Recognition of a bacterial CopG family regulator by a nanobody

A protein surface that is short of side chains gives a partner little to grip. The target here, a bacterial CopG family transcriptional regulator, presents a glycine-rich helix face beside a beta strand, with charged residues around them. A binder must displace water from this mixed surface while compensating any polar groups it buries.

Target sequence: MEKRIGTALILIESKESVHILNDIISKHSVIIIGRQGLPRGNGQSIISLVLEGTTDEIGSLTGQLGRLKGLQVKSVVLKNKKNDENY

Starting nanobody (VHH) sequence: QVQLVESGGGLVQAGGSLRLSCAASGSISRIFEMGWYRQAPGKQRELVAAIFSDGSTDYGDFVKGRFTISRGNAKNTVYLQMNSLSVEDTAVYYCAAYALTRSGPIDFYWGQGTQVTVSS

Co-folded model of the target and the binder:
């Protein structure tokens, strides 16, 4: 199985889904290799994740978060250097 | 880069059935899930049904067993079988795919929507 490096940037715009968010993150803790939380003065919060896992694992985490109300989630997966050379 | 094409909406009598279909195409490296969301006038968009790459499914609470999402034989195609429709199911139904594109982003991609109207 191919491990990939990715990231997720999460803006928590309201708190209605925060406990569900925490449960989802906990269930995927094995692929989270870095985590940063930043509160904002307007009641919003930012979570940044650095991820290492298969594309299925990364997609599962970020997709479950992206469906939650009150969150904005954006994610990328870095290109495999072997794939870059084959372009 | 990702294009979703929906079909199967229309007008139906209460108690009736409709089948929606959706096919995704474009510069797709991986689809993690496909499904439908709906939006009635003045309401927020809500999950109807999703099917994940491992074959598991998720449904909105209002579905109560009436709808079934499935994969088609054609690549990146899903169907929504909607049975026992009521006027409360009237909405625009949007196909969605959560996908990794070849350029690296992972995002939700959306169709233009198809109207479902249930008459009493």
């Amino acid at each position: 199985m191919e491990k990939r490096i990715g990231t997720a940037l999460i803006l928590i715009e309201s708190k209605e889904s925060v406990h569900i968010l925490n449960d989802i993150i906990s269930k995927h803790s094995v692929i989270i290799i870095g985590r940063q939380g930043l509160p904002r003065g307007n009641g919003q919060s930012i979570i940044s994740l650095v991820l290492e896992g298969t594309t299925d694992e990364i997609g599962s985490l970020t997709g479950q978060l992206g469906r939650l109300k009150g969150l904005q989630v954006k994610s990328v997966v870095l290109k495999n250097k072997k794939n870059d050379e084959n372009y | 880069q990702v294009q979703l094409v929906e079909s199967g909406g229309g007008l139906v009598q209460a108690g009736g059935s409709l089948r929606l279909s959706c096919a995704a195409s474009g510069s797709i490296s991986r689809i993690f899930e496909m499904g439908w969301y709906r939006q009635a006038p003045g309401k927020q968009r809500e999950l109807v049904a999703a099917i994940f790459s491992d074959g598991s499914t998720d449904y909105g609470d209002f579905v109560k067993g009436r709808f079934t999402i499935s994969r088609g034989n054609a690549k990146n195609t899903v169907y929504l079988q909607m049975n026992s429709l009521s006027v409360e199911d009237t909405a625009v139904y949007y196909c969605a795919a959560y996908a990794l594109t070849r350029s690296g982003p992972i995002d939700f991609y959306w169709g233009q929507g198809t109207q479902v109207t249930v008459s009493s």

All structures and binding effects described here are computed, not measured. Residues are numbered sequentially along each chain, not by an antibody scheme. Each variant is made from, and compared with, the working design: the best so far, initially the starting nanobody.

Variant 1. The mutation L100I, in the binder's CDR3 loop, lowers predicted affinity. Isoleucine moves the side-chain branch closer to the backbone, but neither design can be placed reliably on the target, so no contact explains the loss.

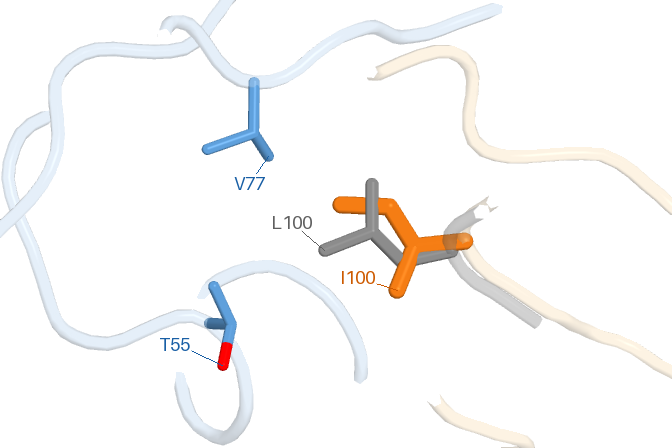
L100I near target Thr55 and Val77, with the old side chain in gray, the new one in orange and target residues in blue. The close-ups each come from a single predicted structure, whose polar contacts are dashed; the text follows the consensus of the predictions, so the two can differ.

Variant 2. With Y98H, also in CDR3, predicted affinity rises sharply. Where there was no dependable binding geometry, His98 now lies against Gly59, Thr62 and Gly63 of the target helix and hydrogen-bonds to Thr62. A compact polar ring plausibly suits the shallow surface left by the glycines. This becomes the working design.

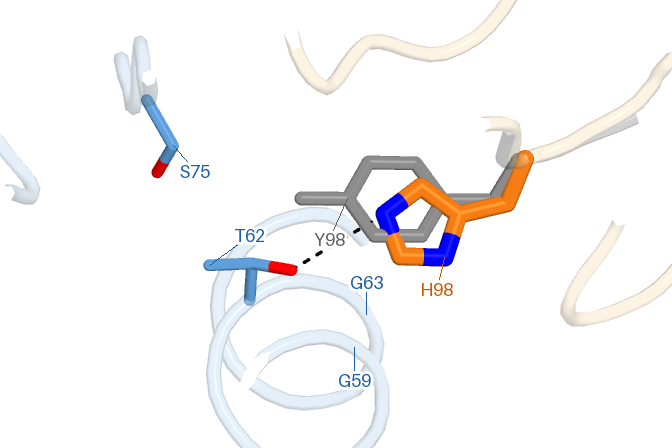
Y98H with target Gly59, Thr62, Gly63 and Ser75.

Variant 3. F108Y adds a hydroxyl to a CDR3 ring, and predicted affinity falls. Phe108 rests on target Gly63 and Gly66, whereas tyrosine only grazes Gly63 and Arg67. The hydroxyl may keep the ring from settling against the helix.

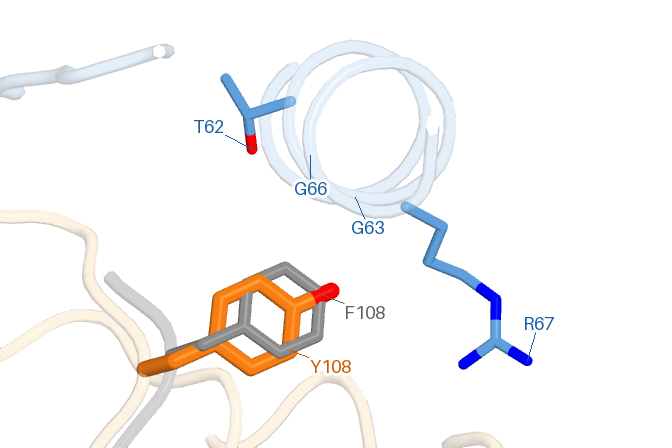
F108Y with target Thr62, Gly63, Gly66 and Arg67.

Variant 4. In CDR2, D58E leaves predicted affinity about the same. Either acid forms a salt bridge with target Arg67, whose flexible side chain can probably accommodate the extra methylene. The working design keeps Asp58.

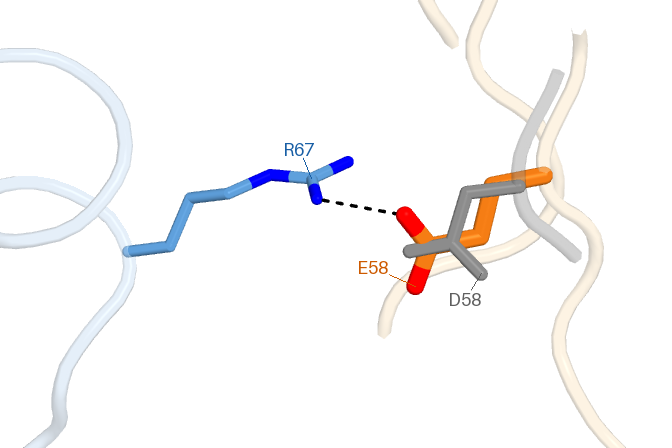
D58E beside target Arg67.

Variant 5. Under L100T, predicted affinity falls steeply. In the working design, Leu100 contacts target Thr55 and Val77; with threonine, the complex has no reliable arrangement. The shorter, more polar side chain probably cannot supply the same nonpolar contact.

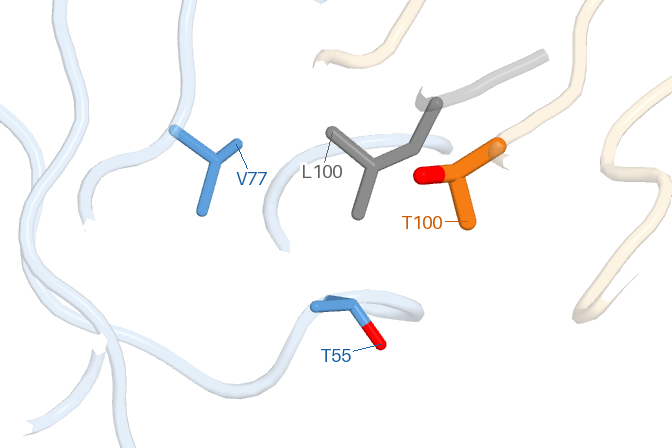
L100T with target Thr55 and Val77.

Variant 6. F108L exchanges the aromatic ring for an aliphatic group and brings a large fall in predicted affinity. The packing against target Gly63 and Gly66 disappears, and leucine finds no lasting contact. Hydrophobicity alone seems insufficient where a flat ring can lie over exposed backbone.

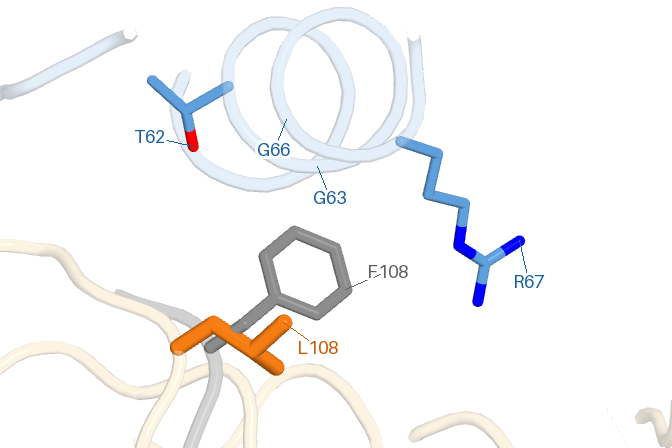
F108L with target Thr62, Gly63, Gly66 and Arg67.

Variant 7. The CDR1 mutation R30K raises predicted affinity and is carried forward. Arginine and lysine both form a salt bridge with target Asp56, so the contacts do not explain the gain. Lysine's smaller charged group may simply fit more easily.

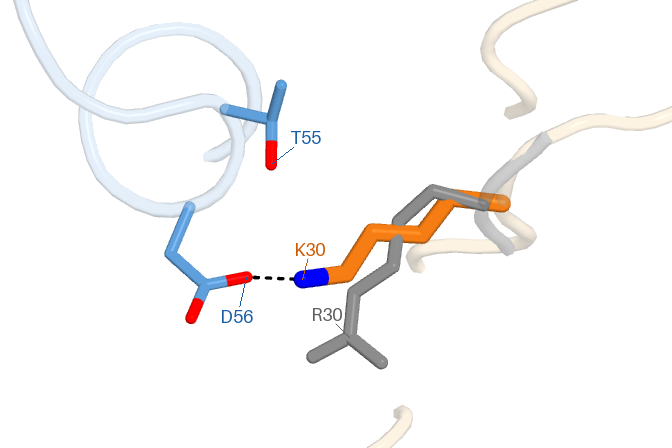
R30K beside target Thr55 and Asp56.

Variant 8. F108Y is repeated with the binder's Lys30 in place, and predicted affinity again falls. Tyrosine stays against target Gly66 but trades packing on Gly63 for a hydrogen bond to its backbone, while binder His98 also loses contact with Gly63. The new bond apparently does not repay the poorer fit.

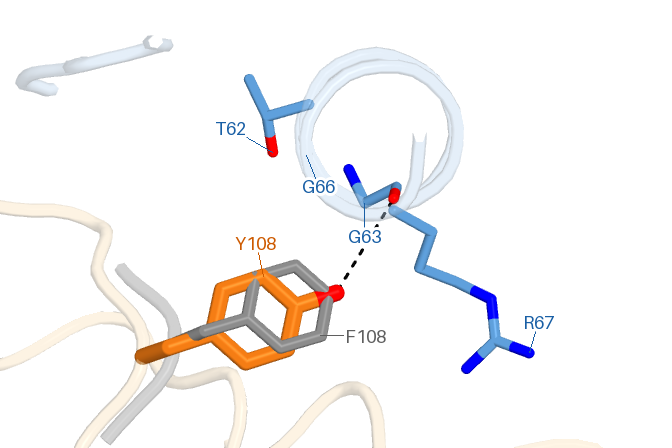
F108Y shown against target Thr62, Gly63, Gly66 and Arg67.

Variant 9. G104V gives a CDR3 glycine a side chain, and predicted affinity falls sharply. Gly104 makes a main-chain hydrogen bond with the backbone of target Val77, whereas the valine variant has no well-defined placement. Branching at the beta carbon may disturb the loop shape needed for this pairing.

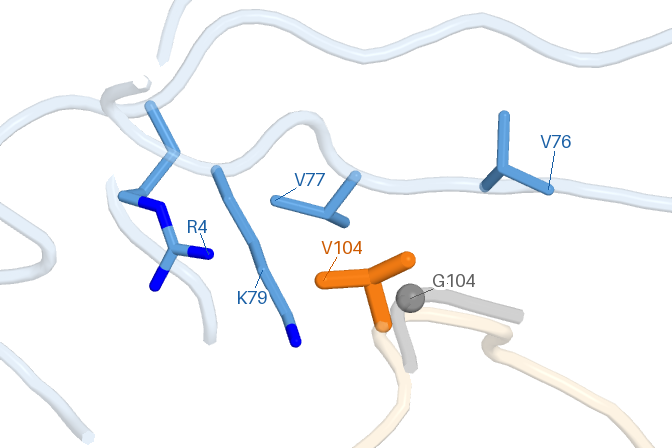
G104V with target Arg4, Val76, Val77 and Lys79.

Variant 10. The reversion H98Y greatly lowers predicted affinity. Tyrosine keeps histidine's contacts with target Gly59, Thr62 and Gly63 and adds a hydrogen bond to the Gly63 backbone, while binder Ile106 gains contact with target Ser75. However, binder Phe108 loses its packing on Gly63 and Gly66, suggesting that the larger ring fits at its neighbor's expense.

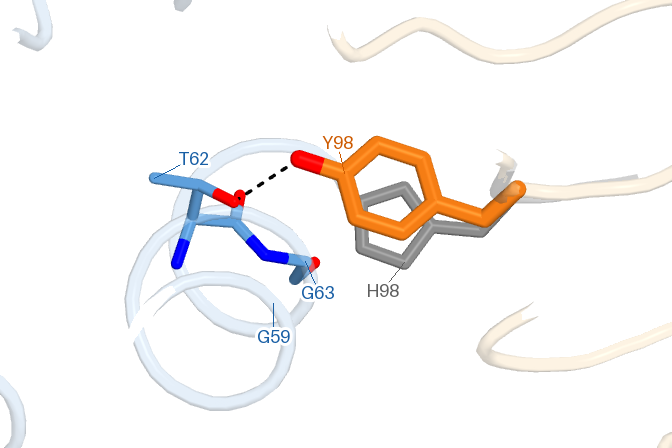
H98Y with target Gly59, Thr62 and Gly63.

Variant 11. With H98R, predicted affinity drops far below that of the working design. Histidine's packing on the helix and hydrogen bond to target Thr62 give way to an uncertain binding mode. A long, charged chain seems a poor substitute for a small ring here.

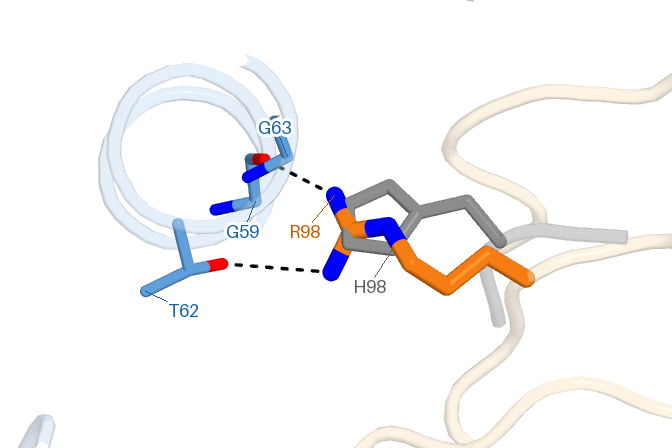
H98R with target Gly59, Thr62 and Gly63.

Variant 12. P105I replaces a CDR3 proline, and predicted affinity rises. Both residues only brush target Ser75 and Val76, but elsewhere binder Leu100 gains packing on target Tyr87, and binder Asp107 on target Lys74. Releasing proline's backbone constraint may let the loop settle better. Ile105 joins the working design.

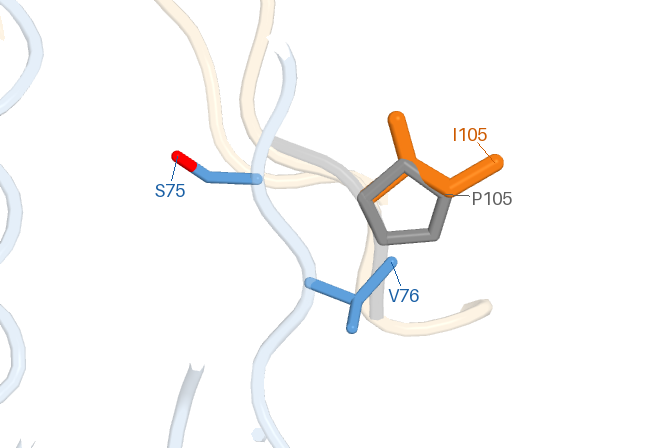
P105I beside target Ser75 and Val76.

Variant 13. H98S produces a steep fall in predicted affinity. Serine scarcely reaches target Gly59 and Gly63 and lacks the hydrogen bond to Thr62, and binder Phe108 slips off Gly63. New contacts, from binder Phe32 to target Thr55 and from binder Ile106 to target Ile58 and Gly59, do not compensate. Serine is probably too small.

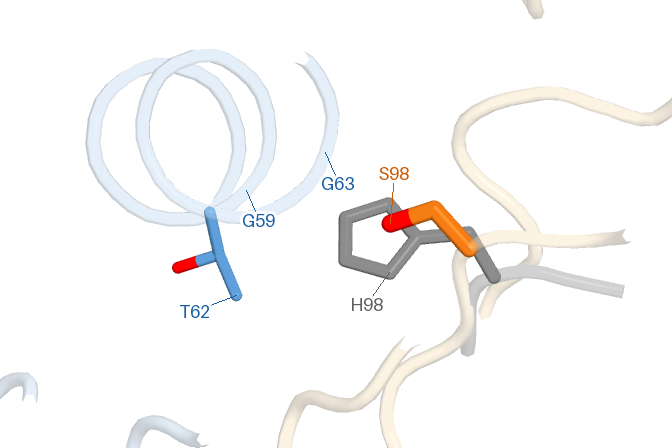
H98S with target Gly59, Thr62 and Gly63.

Variant 14. When H98Y is made in the design carrying Ile105, predicted affinity again falls sharply. Tyrosine retains the helix contacts and adds its bond to the target's Gly63 backbone, and binder Phe32 reaches target Thr55. Yet binder Phe108 loses Gly63, and binder Asp58 loses its salt bridge to target Arg67. Once more, the cost appears to lie in the surrounding interface.

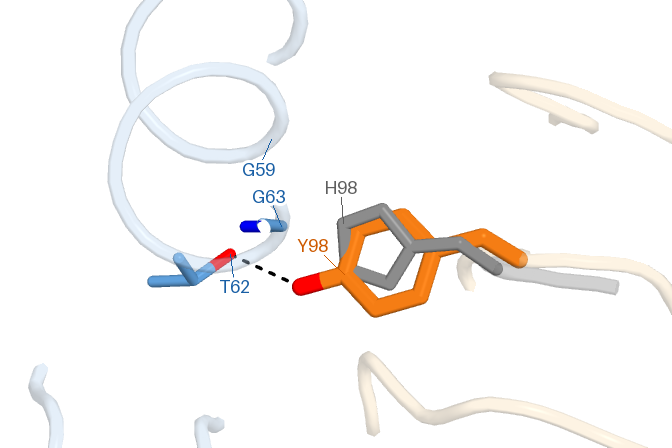
H98Y shown against target Gly59, Thr62 and Gly63.

Variant 15. G104Y makes little difference to predicted affinity. Tyrosine preserves the backbone bond to target Val77, lies against Val77, Lys79 and Asp84, and hydrogen-bonds to Asp84. Losses elsewhere may cancel these gains: binder Gln44, Leu100 and Ile106 give up contacts with target Lys69, Tyr87 and Val77, respectively. Gly104 stays, although bulk alone evidently does not explain the valine result.

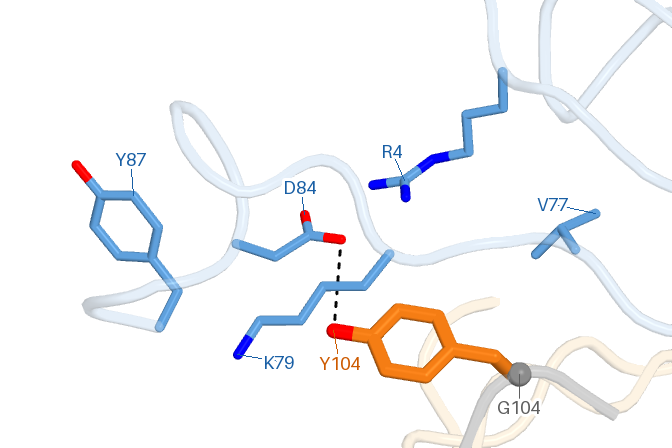
G104Y with target Arg4, Val77, Lys79, Asp84 and Tyr87.

Variant 16. After I105F, predicted affinity holds roughly steady. Phenylalanine packs against target Val76, which isoleucine only skims, with no evident benefit. This fits the idea that the earlier gain comes from removing proline. Ile105 is retained.

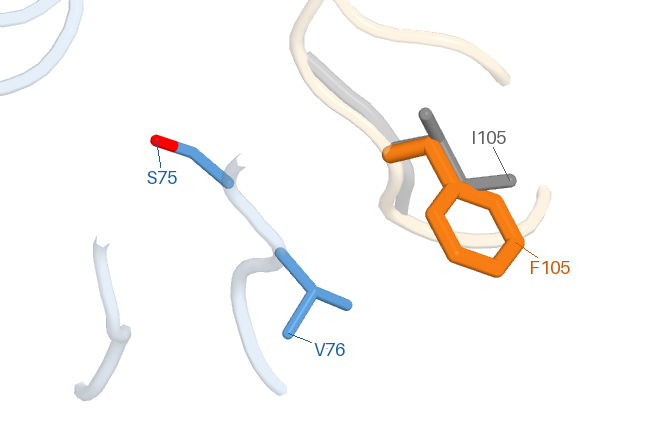
I105F beside target Ser75 and Val76.

Variant 17. The CDR3 mutation I106T lowers predicted affinity by a wide margin. The backbone pairing with target Ser75 survives, but packing on Val77 is lost, as is binder Leu100's contact with target Tyr87. New hydrogen bonds link binder Lys30 to target Thr55 and the backbone of binder Arg102 to target Lys79, yet they seem unable to replace the nonpolar contact.

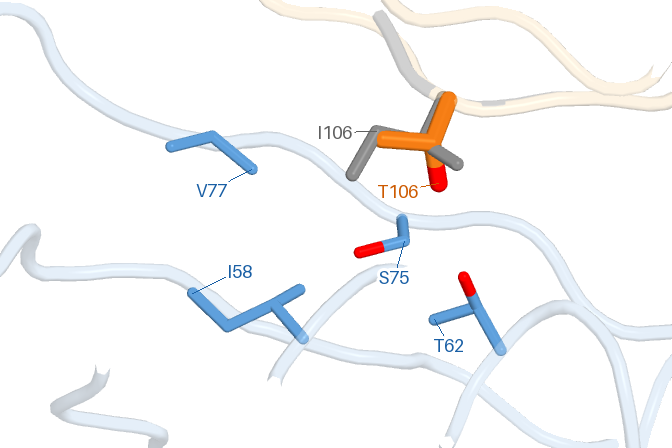
I106T with target Ile58, Thr62, Ser75 and Val77.

Variant 18. With R102T, in CDR3, predicted affinity is essentially unchanged. Arginine's hydrogen bond to target Asn86 gives way to a glancing contact with Lys79, and the binder's framework residue Gln44 loses its bond to target Lys69. These polar links to target loops probably contribute little. The mutation is not kept.

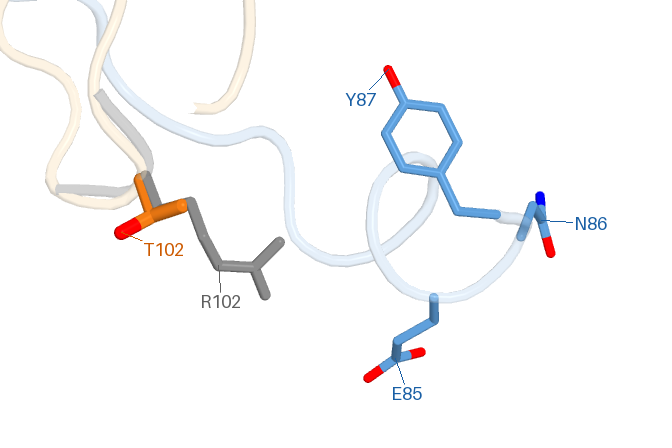
R102T with target Glu85, Asn86 and Tyr87.

The best design overall carries R30K, Y98H and P105I. Its predicted affinity is far above that of the starting nanobody, and its interface is modelled with confidence.

Final sequence: QVQLVESGGGLVQAGGSLRLSCAASGSISKIFEMGWYRQAPGKQRELVAAIFSDGSTDYGDFVKGRFTISRGNAKNTVYLQMNSLSVEDTAVYYCAAHALTRSGIIDFYWGQGTQVTVSS

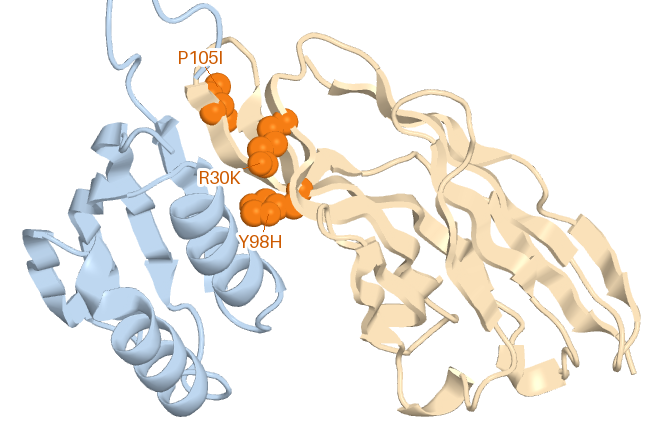
The final complex, with the target in pale blue, the binder in pale orange and the side chains that differ from the start as orange spheres.

The predictions favor a binder that covers the target's glycine-rich helix with closely fitted rings: histidine at binder position 98, hydrogen-bonded to target Thr62, and phenylalanine at 108, over target Gly63 and Gly66. Along the strand, they favor backbone pairing from binder positions 104 and 106 to target Val77 and Ser75, with nonpolar Leu100 and Ile106 covering Val77. Binder position 104 accepts glycine or tyrosine, and 105 is served by isoleucine or phenylalanine in place of proline.

Around this core, the modelled charges are complementary. Binder Lys30, preferred to arginine, meets target Asp56; binder Glu33 and either acid at 58 meet target Arg67; and binder Asp107 meets target Lys74. The changes to avoid in the binder, on these predictions, are tyrosine, arginine or serine at 98, tyrosine or leucine at 108, valine at 104, threonine at 100 or 106 and, less certainly, isoleucine at 100. Extra hydrogen bonds are not expected to improve affinity when they cost close packing on the helix or strand.